The surface this nanobody covers is mostly helical: a small hydrophobic patch of isoleucine, methionine and tyrosine, bordered by acidic and basic side chains. It belongs to an HTH-like domain-containing protein from Rhodobacterales. Nothing here is measured; the structures and the effects on binding are all computed.

The target sequence is MTADDLGRILRAEYDKAEQRQKAVAVVCFGIKYAQQLKSQSVAAVSACADIGKWAPQISLGVNLAEHVELKKP

The starting nanobody is EVQLVESGGGLVQPGGSLTLSCAASGSIYRIHVMAWYRQAPGKKRELVAEITEGGTTNYMDSVKGRFTISRDNAKNSVYLQMNSLRAEDTAVYYCAAYADIEPGTLTKHWGQGTLVTVSS

Co-folded model of the target and the binder:
Amino acid sequence: MTADDLGRILRAEYDKAEQRQKAVAVVCFGIKYAQQLKSQSVAAVSACADIGKWAPQISLGVNLAEHVELKKP
Amino acid sequence: EVQLVESGGGLVQPGGSLTLSCAASGSIYRIHVMAWYRQAPGKKRELVAEITEGGTTNYMDSVKGRFTISRDNAKNSVYLQMNSLRAEDTAVYYCAAYADIEPGTLTKHWGQGTLVTVSS
Repeated sequence: MTADDLGRILRAEYDKAEQRQKAVAVVCFGIKYAQQLKSQSVAAVSACADIGKWAPQISLGVNLAEHVELKKP
Repeated sequence: EVQLVESGGGLVQPGGSLTLSCAASGSIYRIHVMAWYRQAPGKKRELVAEITEGGTTNYMDSVKGRFTISRDNAKNSVYLQMNSLRAEDTAVYYCAAYADIEPGTLTKHWGQGTLVTVSS
């Protein structure tokens, strides 16, 4: 997986989320794919997604993954 | 194991039309994005069109208005309707899927490709 591949999925999750849930979607992306994101530049993933400056929120999600689990759908 | 099988390629005259199809099979939790890429001889593989699970599409500039991507989520299939074909559209077309085979495990899968030749 490349930063471009992960950025594509981030863009898809961002676009699907309701306006008030955009930041939540980005943080959840970071939690969900933390293991794959650890081998990538979060700034590059954010740039590839082309959704604005969300690198801090992705990083927050990656760091949270050691402390929390996402609820199952 | 996820497998992608393309079909619909062939030889067509300039101005003609073709429909490409691609079906995904195997152990799949969720397919986020399906896409078509193409690679002409001596050129790099390039994104032609993509479609999300929710139906949002994106196209390369040179095919906008001529190509239409669509998706059938129930069949895990993606289609590319190619109209007004030009010689520069000649390429091997590859199906791609970005999928979770289980939650939190994102993988990318490629088909073997289908040849489209646009020639008199």

Residues are numbered sequentially along each chain, not by an antibody scheme. Each mutant is built on, and compared with, the best design so far, called the reference.

## Positions 30 and 106

Would Arg30→Glu + Leu106→Trp beat the starting design? Probably not; it falls short. The binder's Arg30, in CDR1, forms a salt bridge with target Glu13, while Leu106, in CDR3, rests against target Met1, Ile9 and Tyr33. The mutant cannot be placed reliably, but charge repulsion and crowding are both plausible.

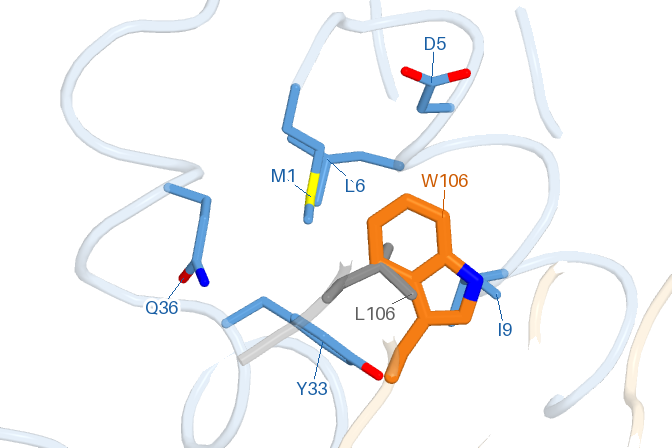
Leu106→Trp, with the old side chain gray, the new one orange, and target residues including Met1, Ile9 and Tyr33 blue. Here and below, any dashes link polar atoms that lie close in one sampled model; the discussion ignores those that don't recur across predictions.

## Two similar charges and a tryptophan

Is predicted binding worse or better with Arg30→Lys + Asp100→Glu + Leu106→Trp? Much worse, with no dependable binding geometry. Charges are preserved, but altered side chains could disturb Arg30's salt bridge and CDR3 Asp100's hydrogen bond to target Tyr33. The bulky tryptophan remains a suspect.

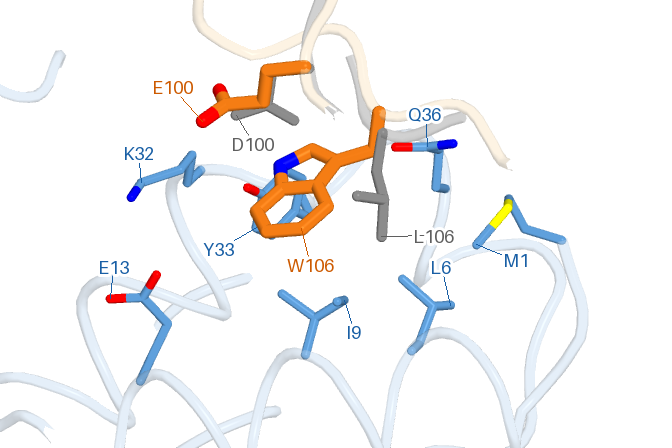
Leu106→Trp + Asp100→Glu, overlaid on the reference pose near target Ile9, Lys32 and Tyr33.

## A more hydrophobic CDR3

Is modelled binding gained or reduced with Asp100→Trp + Leu106→Trp + Lys108→Ile? Sharply reduced. No convincing complex emerges. Besides enlarging residue 106, the mutant removes Asp100's hydrogen-bonding carboxylate and the charge that pairs Lys108 with target Asp5.

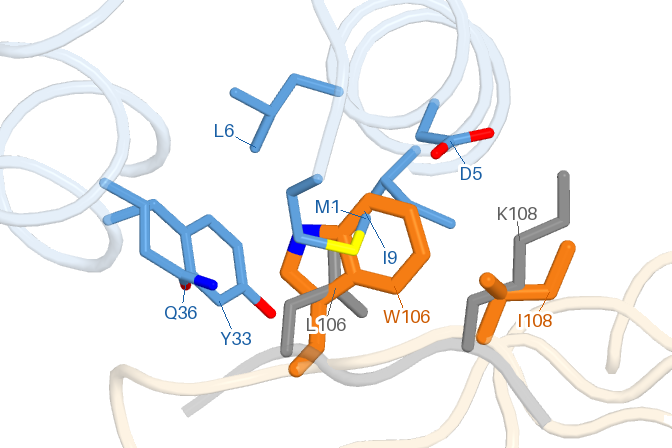
Leu106→Trp + Lys108→Ile, overlaid on the reference pose near target Met1, Asp5 and Ile9.

## One carbon on, one carbon off

Would Val33→Ile + Glu53→Asp make the binder better? Probably, yes. In CDR1, Val33 only grazes the target, whereas the larger isoleucine settles against target Arg8 and Ile9. In CDR2, Glu53 hardly meets target Lys16, but the shorter aspartate forms a salt bridge with it. Either could explain the gain, and both enter the reference.

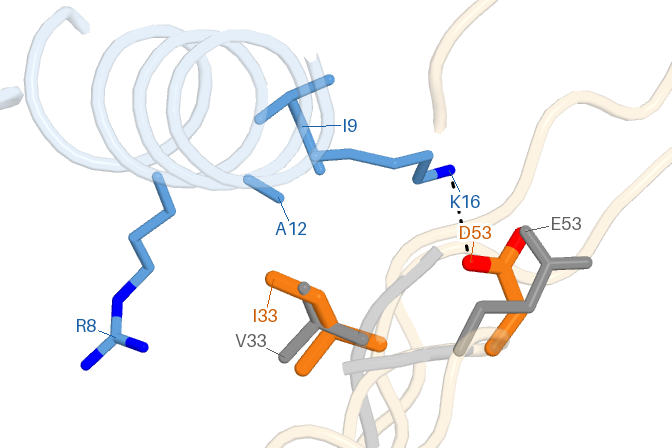
Val33→Ile + Glu53→Asp beside target Arg8, Ile9, Ala12 and Lys16.

## Three sites along CDR3

If built, would Tyr98→Leu + Gly104→Asp + Leu106→Tyr outperform the new reference? Probably not; it falls far short. The binder's Tyr98 hydrogen-bonds to target Asp5 and Arg8, which leucine cannot do, and tyrosine may crowd the site of Leu106. Without a trustworthy pose, the blame cannot be divided.

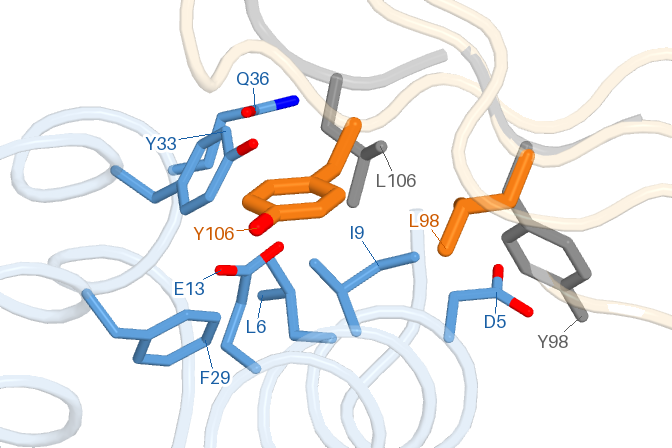
Leu106→Tyr + Tyr98→Leu, overlaid on the reference pose near target Asp5, Ile9 and Tyr33.

## A lysine and two acids

Does Arg30→Lys + Asp100→Glu + Gly104→Asp make predicted binding worse or better? Worse. Both new acids form salt bridges with target Lys32, yet Lys30 loses arginine's bridge to target Glu13 and stays near the target's positive Lys16. The new pairings may not repay that loss.

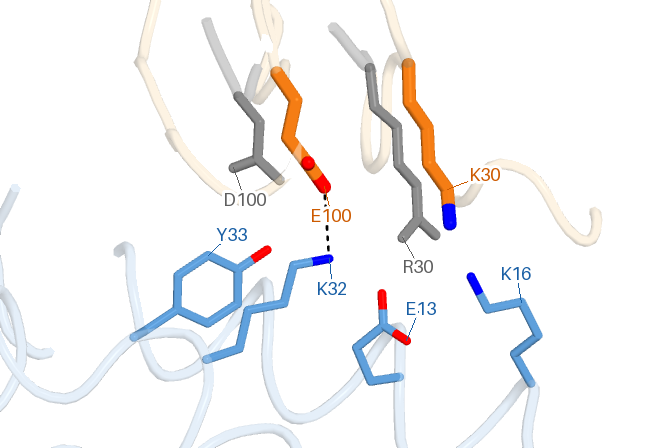
Arg30→Lys + Asp100→Glu beside target Glu13, Lys16, Lys32 and Tyr33.

## Two glycines and a threonine

Is computed binding gained or reduced with Gly54→Asp + Thr56→Arg + Gly104→Tyr? Gained. These positions start with little or no contact. Now Asp54 leans on target Lys16, and Arg56 lies against target Asp15 and hydrogen-bonds to its backbone. Tyr104 covers target Lys32, Tyr33 and Leu70. The wider footprint probably helps, and all three substitutions carry forward.

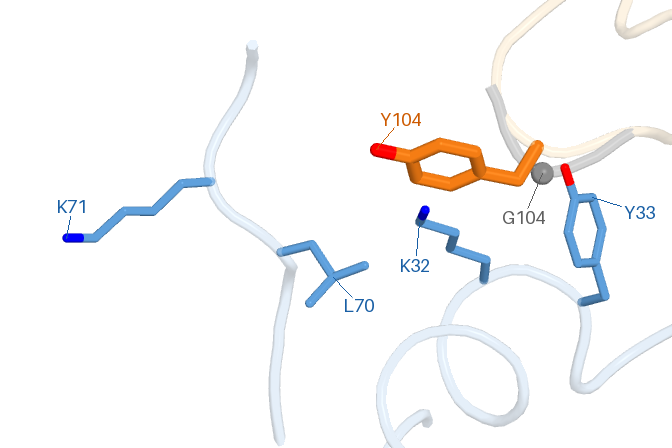
Gly104→Tyr beside target Lys32, Tyr33 and Leu70.

## Positions 56, 98 and 107

Would Arg56→Ser + Tyr98→His + Thr107→Glu improve the binder? Probably not; it looks far worse, and its placement is uncertain. Serine likely cannot reach target Asp15, and histidine may not reproduce Tyr98's contacts with target Asp5, Arg8 and Ile9. Thr107 only brushes target Met1 to begin with.

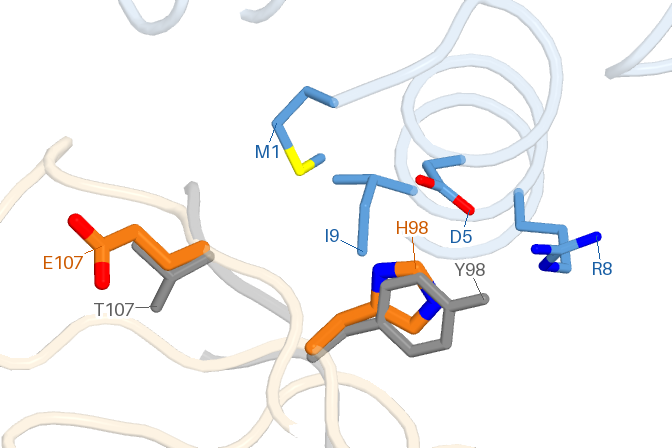
Tyr98→His + Thr107→Glu near target Met1, Asp5, Arg8 and Ile9.

## A charge reversal in CDR2

Is an Asp54→Arg + Thr105→Ile mutant predicted to bind more tightly than the reference? No; it is expected to fall behind. Arg54 still touches target Lys16, but brings positive charge toward a lysine, which may be unfavorable. Ile105 makes no lasting contact, and the binder's Tyr98 loses its hydrogen bond to target Arg8.

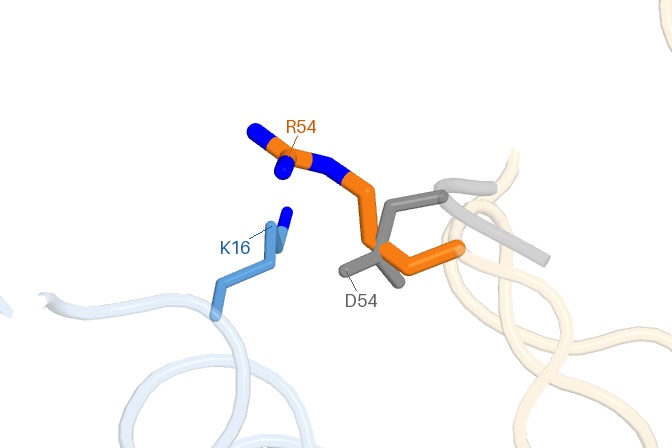
Asp54→Arg beside target Lys16.

## Positions 33, 98 and 104

Should we expect worse or better binding from Ile33→Val + Tyr98→Trp + Tyr104→Asn? Far worse. No reliable pose is found. The smaller residues at 33 and 104 presumably give up packing, while tryptophan may fit poorly against target Asp5, Arg8 and Ile9.

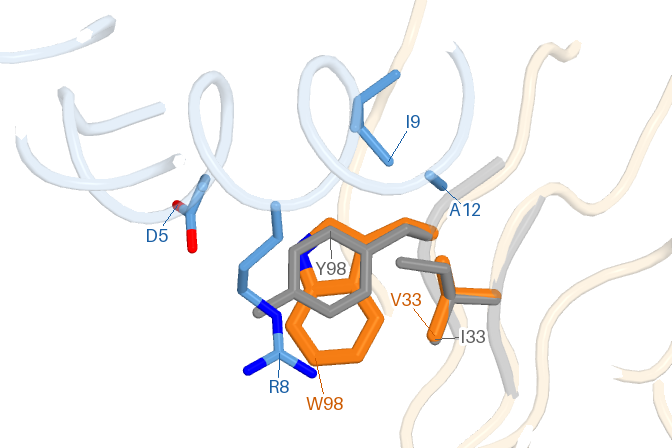
Tyr98→Trp + Ile33→Val, overlaid on the reference pose near target Asp5, Arg8 and Ile9.

## Moving a charge within CDR1

Does predicted binding rise or fall with Arg30→Tyr + Ile33→Lys + Tyr98→Thr? It falls steeply. The complex is unresolved, but the mutant removes the charge paired with target Glu13, puts lysine where isoleucine meets target Arg8 and Ile9, and shortens residue 98. Each could hurt.

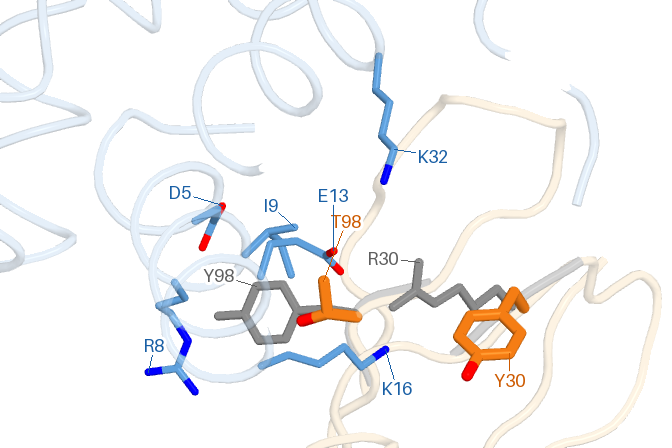
Arg30→Tyr + Tyr98→Thr, overlaid on the reference pose near target Asp5, Arg8 and Glu13.

## An alanine and a methionine

Would Asp53→Ala + Leu106→Met make a better binder? Probably not; it looks much worse. Methionine keeps leucine's packing partners but loses the backbone hydrogen bond with target Gln36. Ala53 gives up the salt bridge to target Lys16, and the binder's Arg30 also loses its bridge to target Glu13. Hydrophobic contact alone seems insufficient.

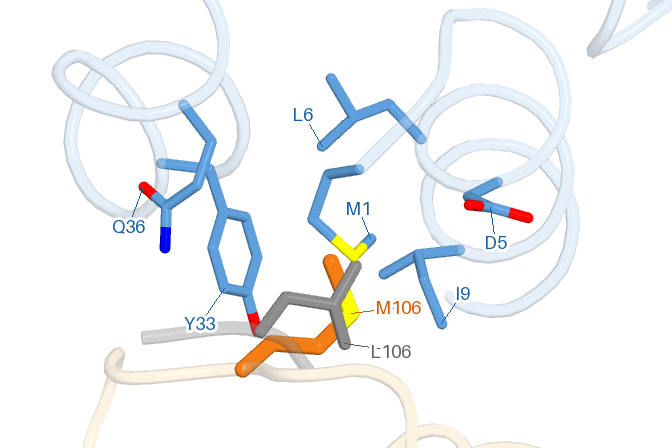
Leu106→Met beside target Met1, Ile9, Tyr33 and Gln36.

## Positions 53, 56 and 106

Could Asp53→Ser + Arg56→Phe + Leu106→Ala overtake the reference? Probably not; it trails badly and has no credible pose. CDR2 loses the side chains that bond to target Lys16 and Asp15, and alanine is likely too small to fill leucine's place on the hydrophobic patch.

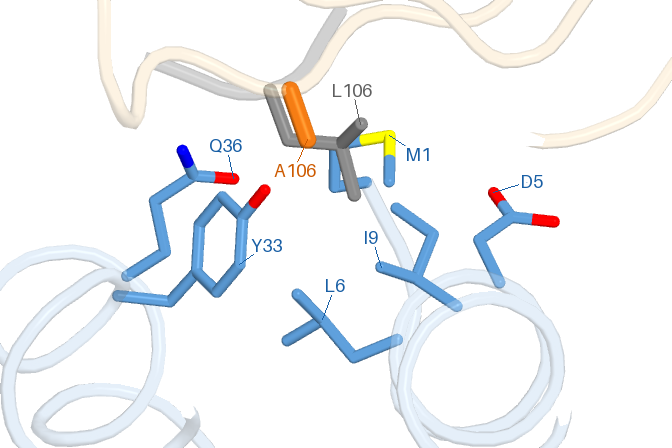
Leu106→Ala near target Met1, Ile9 and Tyr33.

## A threonine and two rings

Is modelled binding worse or better with Arg56→Thr + Tyr98→His + Leu106→Phe? Much worse. With the geometry uncertain, the reasons are guesses: threonine lacks arginine's reach toward target Asp15, histidine is shorter than tyrosine, and a flat phenyl ring may not fit where branched leucine does.

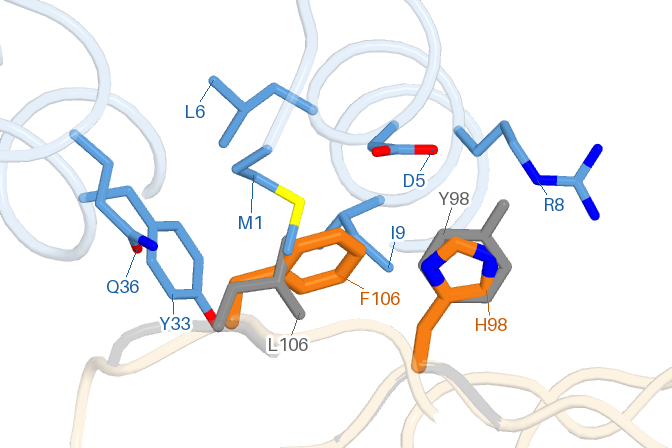
Leu106→Phe + Tyr98→His, overlaid on the reference pose near target Asp5, Ile9 and Tyr33.

## Positions 53, 100 and 106

Is predicted affinity gained or reduced with Asp53→Ser + Asp100→Glu + Leu106→Gly? Greatly reduced, and no clear binding mode appears. Glycine offers no side chain to target Met1, Ile9 and Tyr33, serine cannot form a salt bridge with target Lys16, and the longer acid evidently does not compensate.

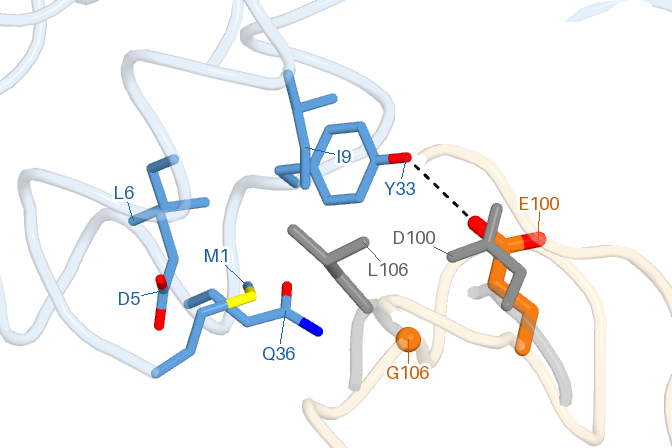
Leu106→Gly + Asp100→Glu near target Met1, Ile9 and Tyr33.

## Two tyrosines and a glutamate

Would Tyr29→Arg + Tyr98→Leu + Glu102→Thr make the binder better? Probably, yes. Leu98 gives up tyrosine's hydrogen bonds but nestles against target Met1, Asp5 and Ile9, while the binder's framework Tyr37 picks up a hydrogen bond to target Arg8. In CDR3, Asp100 gains a salt bridge to target Lys32 and Pro103 meets target Pro73, though Tyr104 leaves target Leu70.

Arg29, in CDR1, sits near the like charge of target Lys32, and Thr102 has no steady contact, so neither offers an obvious explanation. All three enter the reference. Tyr98→Leu also appears in an earlier, much poorer mutant, a reminder that a combination's result need not apply to each part.

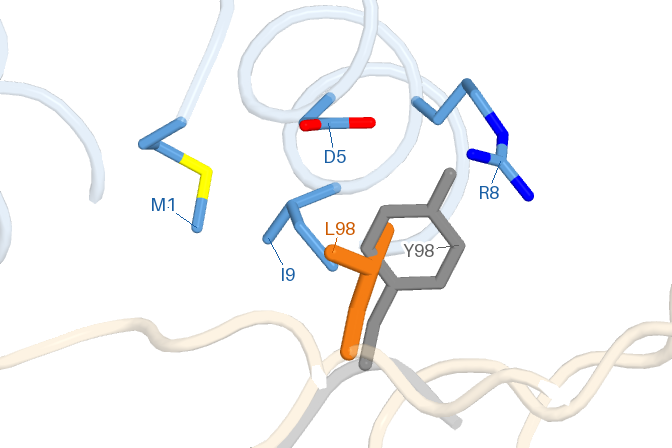
Tyr98→Leu beside target Met1, Asp5, Arg8 and Ile9.

## Hydrophobic residues in two loops

If made, would Asp53→Phe + Arg56→Ala + Leu106→Trp beat this reference? Probably not; it falls far short and cannot be positioned with confidence. Phenylalanine and alanine cannot supply CDR2's polar bonds to target Lys16 and Asp15, and tryptophan may again be too large.

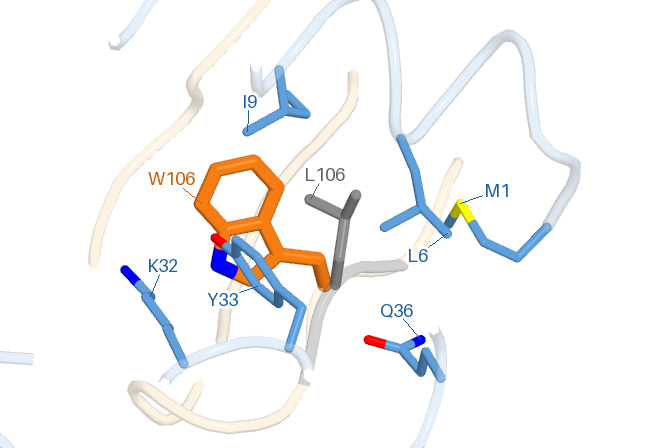
Leu106→Trp, overlaid on the reference pose near target Met1, Ile9 and Tyr33.

## Positions 30, 98 and 104

Is computed binding worse or better with Arg30→Ser + Leu98→Phe + Tyr104→Gly? Far worse. Ser30 loses the salt bridge to target Glu13, and Gly104 loses the packing against target Lys32 and Pro73. Phe98 keeps target Asp5 and Ile9 but not Met1, and the binder's Tyr37 no longer bonds to target Arg8. These losses probably add up.

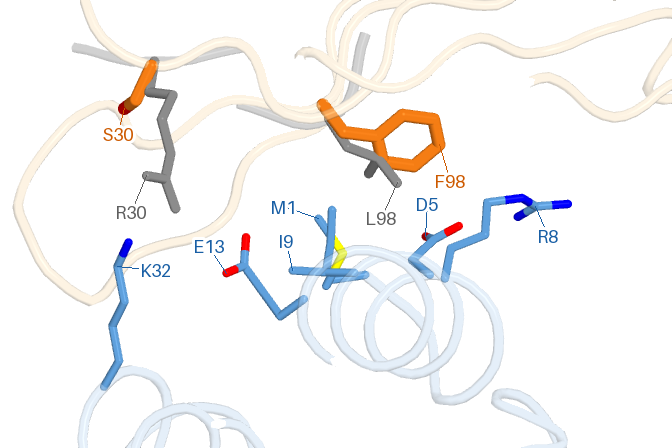
Leu98→Phe + Arg30→Ser near target Met1, Asp5, Ile9 and Glu13.

## Three original residues

Is predicted binding gained or reduced with Arg29→Tyr + Leu98→Tyr + Tyr104→Gly? Reduced. Tyr98 recovers its hydrogen bonds to target Asp5 and Arg8, but the binder's Tyr37 loses its own to Arg8. Gly104 merely skims the surface, and Pro103 parts from target Pro73. The lost packing may outweigh the restored bonds.

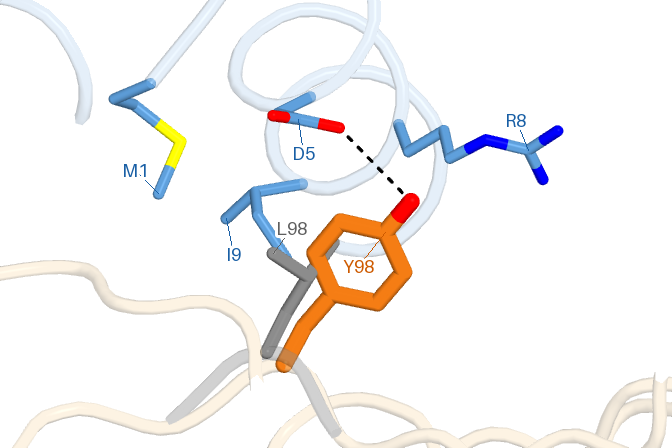
Leu98→Tyr beside target Met1, Asp5, Arg8 and Ile9.

## What this target wants

The best design, predicted to bind far better than the start, carries Tyr29→Arg + Val33→Ile + Glu53→Asp + Gly54→Asp + Thr56→Arg + Tyr98→Leu + Glu102→Thr + Gly104→Tyr.

Its sequence is EVQLVESGGGLVQPGGSLTLSCAASGSIRRIHIMAWYRQAPGKKRELVAEITDDGRTNYMDSVKGRFTISRDNAKNSVYLQMNSLRAEDTAVYYCAALADITPYTLTKHWGQGTLVTVSS

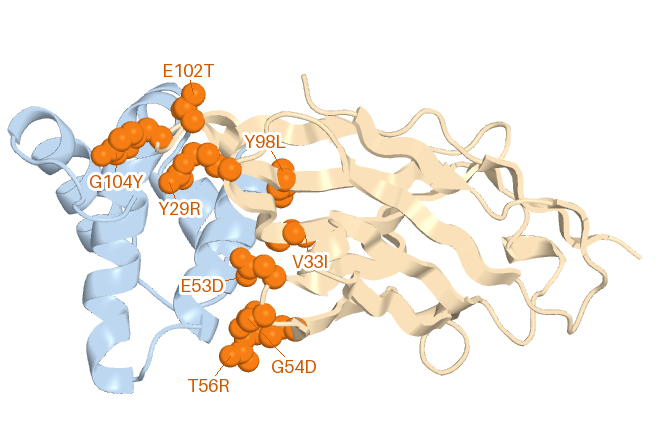
The final complex, with the target pale blue, the binder pale orange, and side chains that differ from the start as orange spheres.

No substitution is tested alone, so preferences at single positions are inferences. At the center, the predictions favor branched aliphatic side chains around target Ile9, supplied by Ile33, Leu98 and Leu106, with tyrosine also workable at 98. Beside them, the binder's His32 and Asp100 hydrogen-bond to target Tyr33.

Around that core, they favor complementary charges: Arg30 for target Glu13, Glu50 for target Arg8, Asp53 for target Lys16, Asp100 for target Lys32 and Lys108 for target Asp5. At the edges, they favor side chains that reach the surface, such as Asp54, Arg56 and Tyr104.

They argue against replacing Arg30, Asp53 or Leu106, since every mutant that does so fares worse, even when the replacement is chemically similar. Above all, they discourage aromatic or tiny residues at 106, and trading established salt bridges for hydrophobic bulk.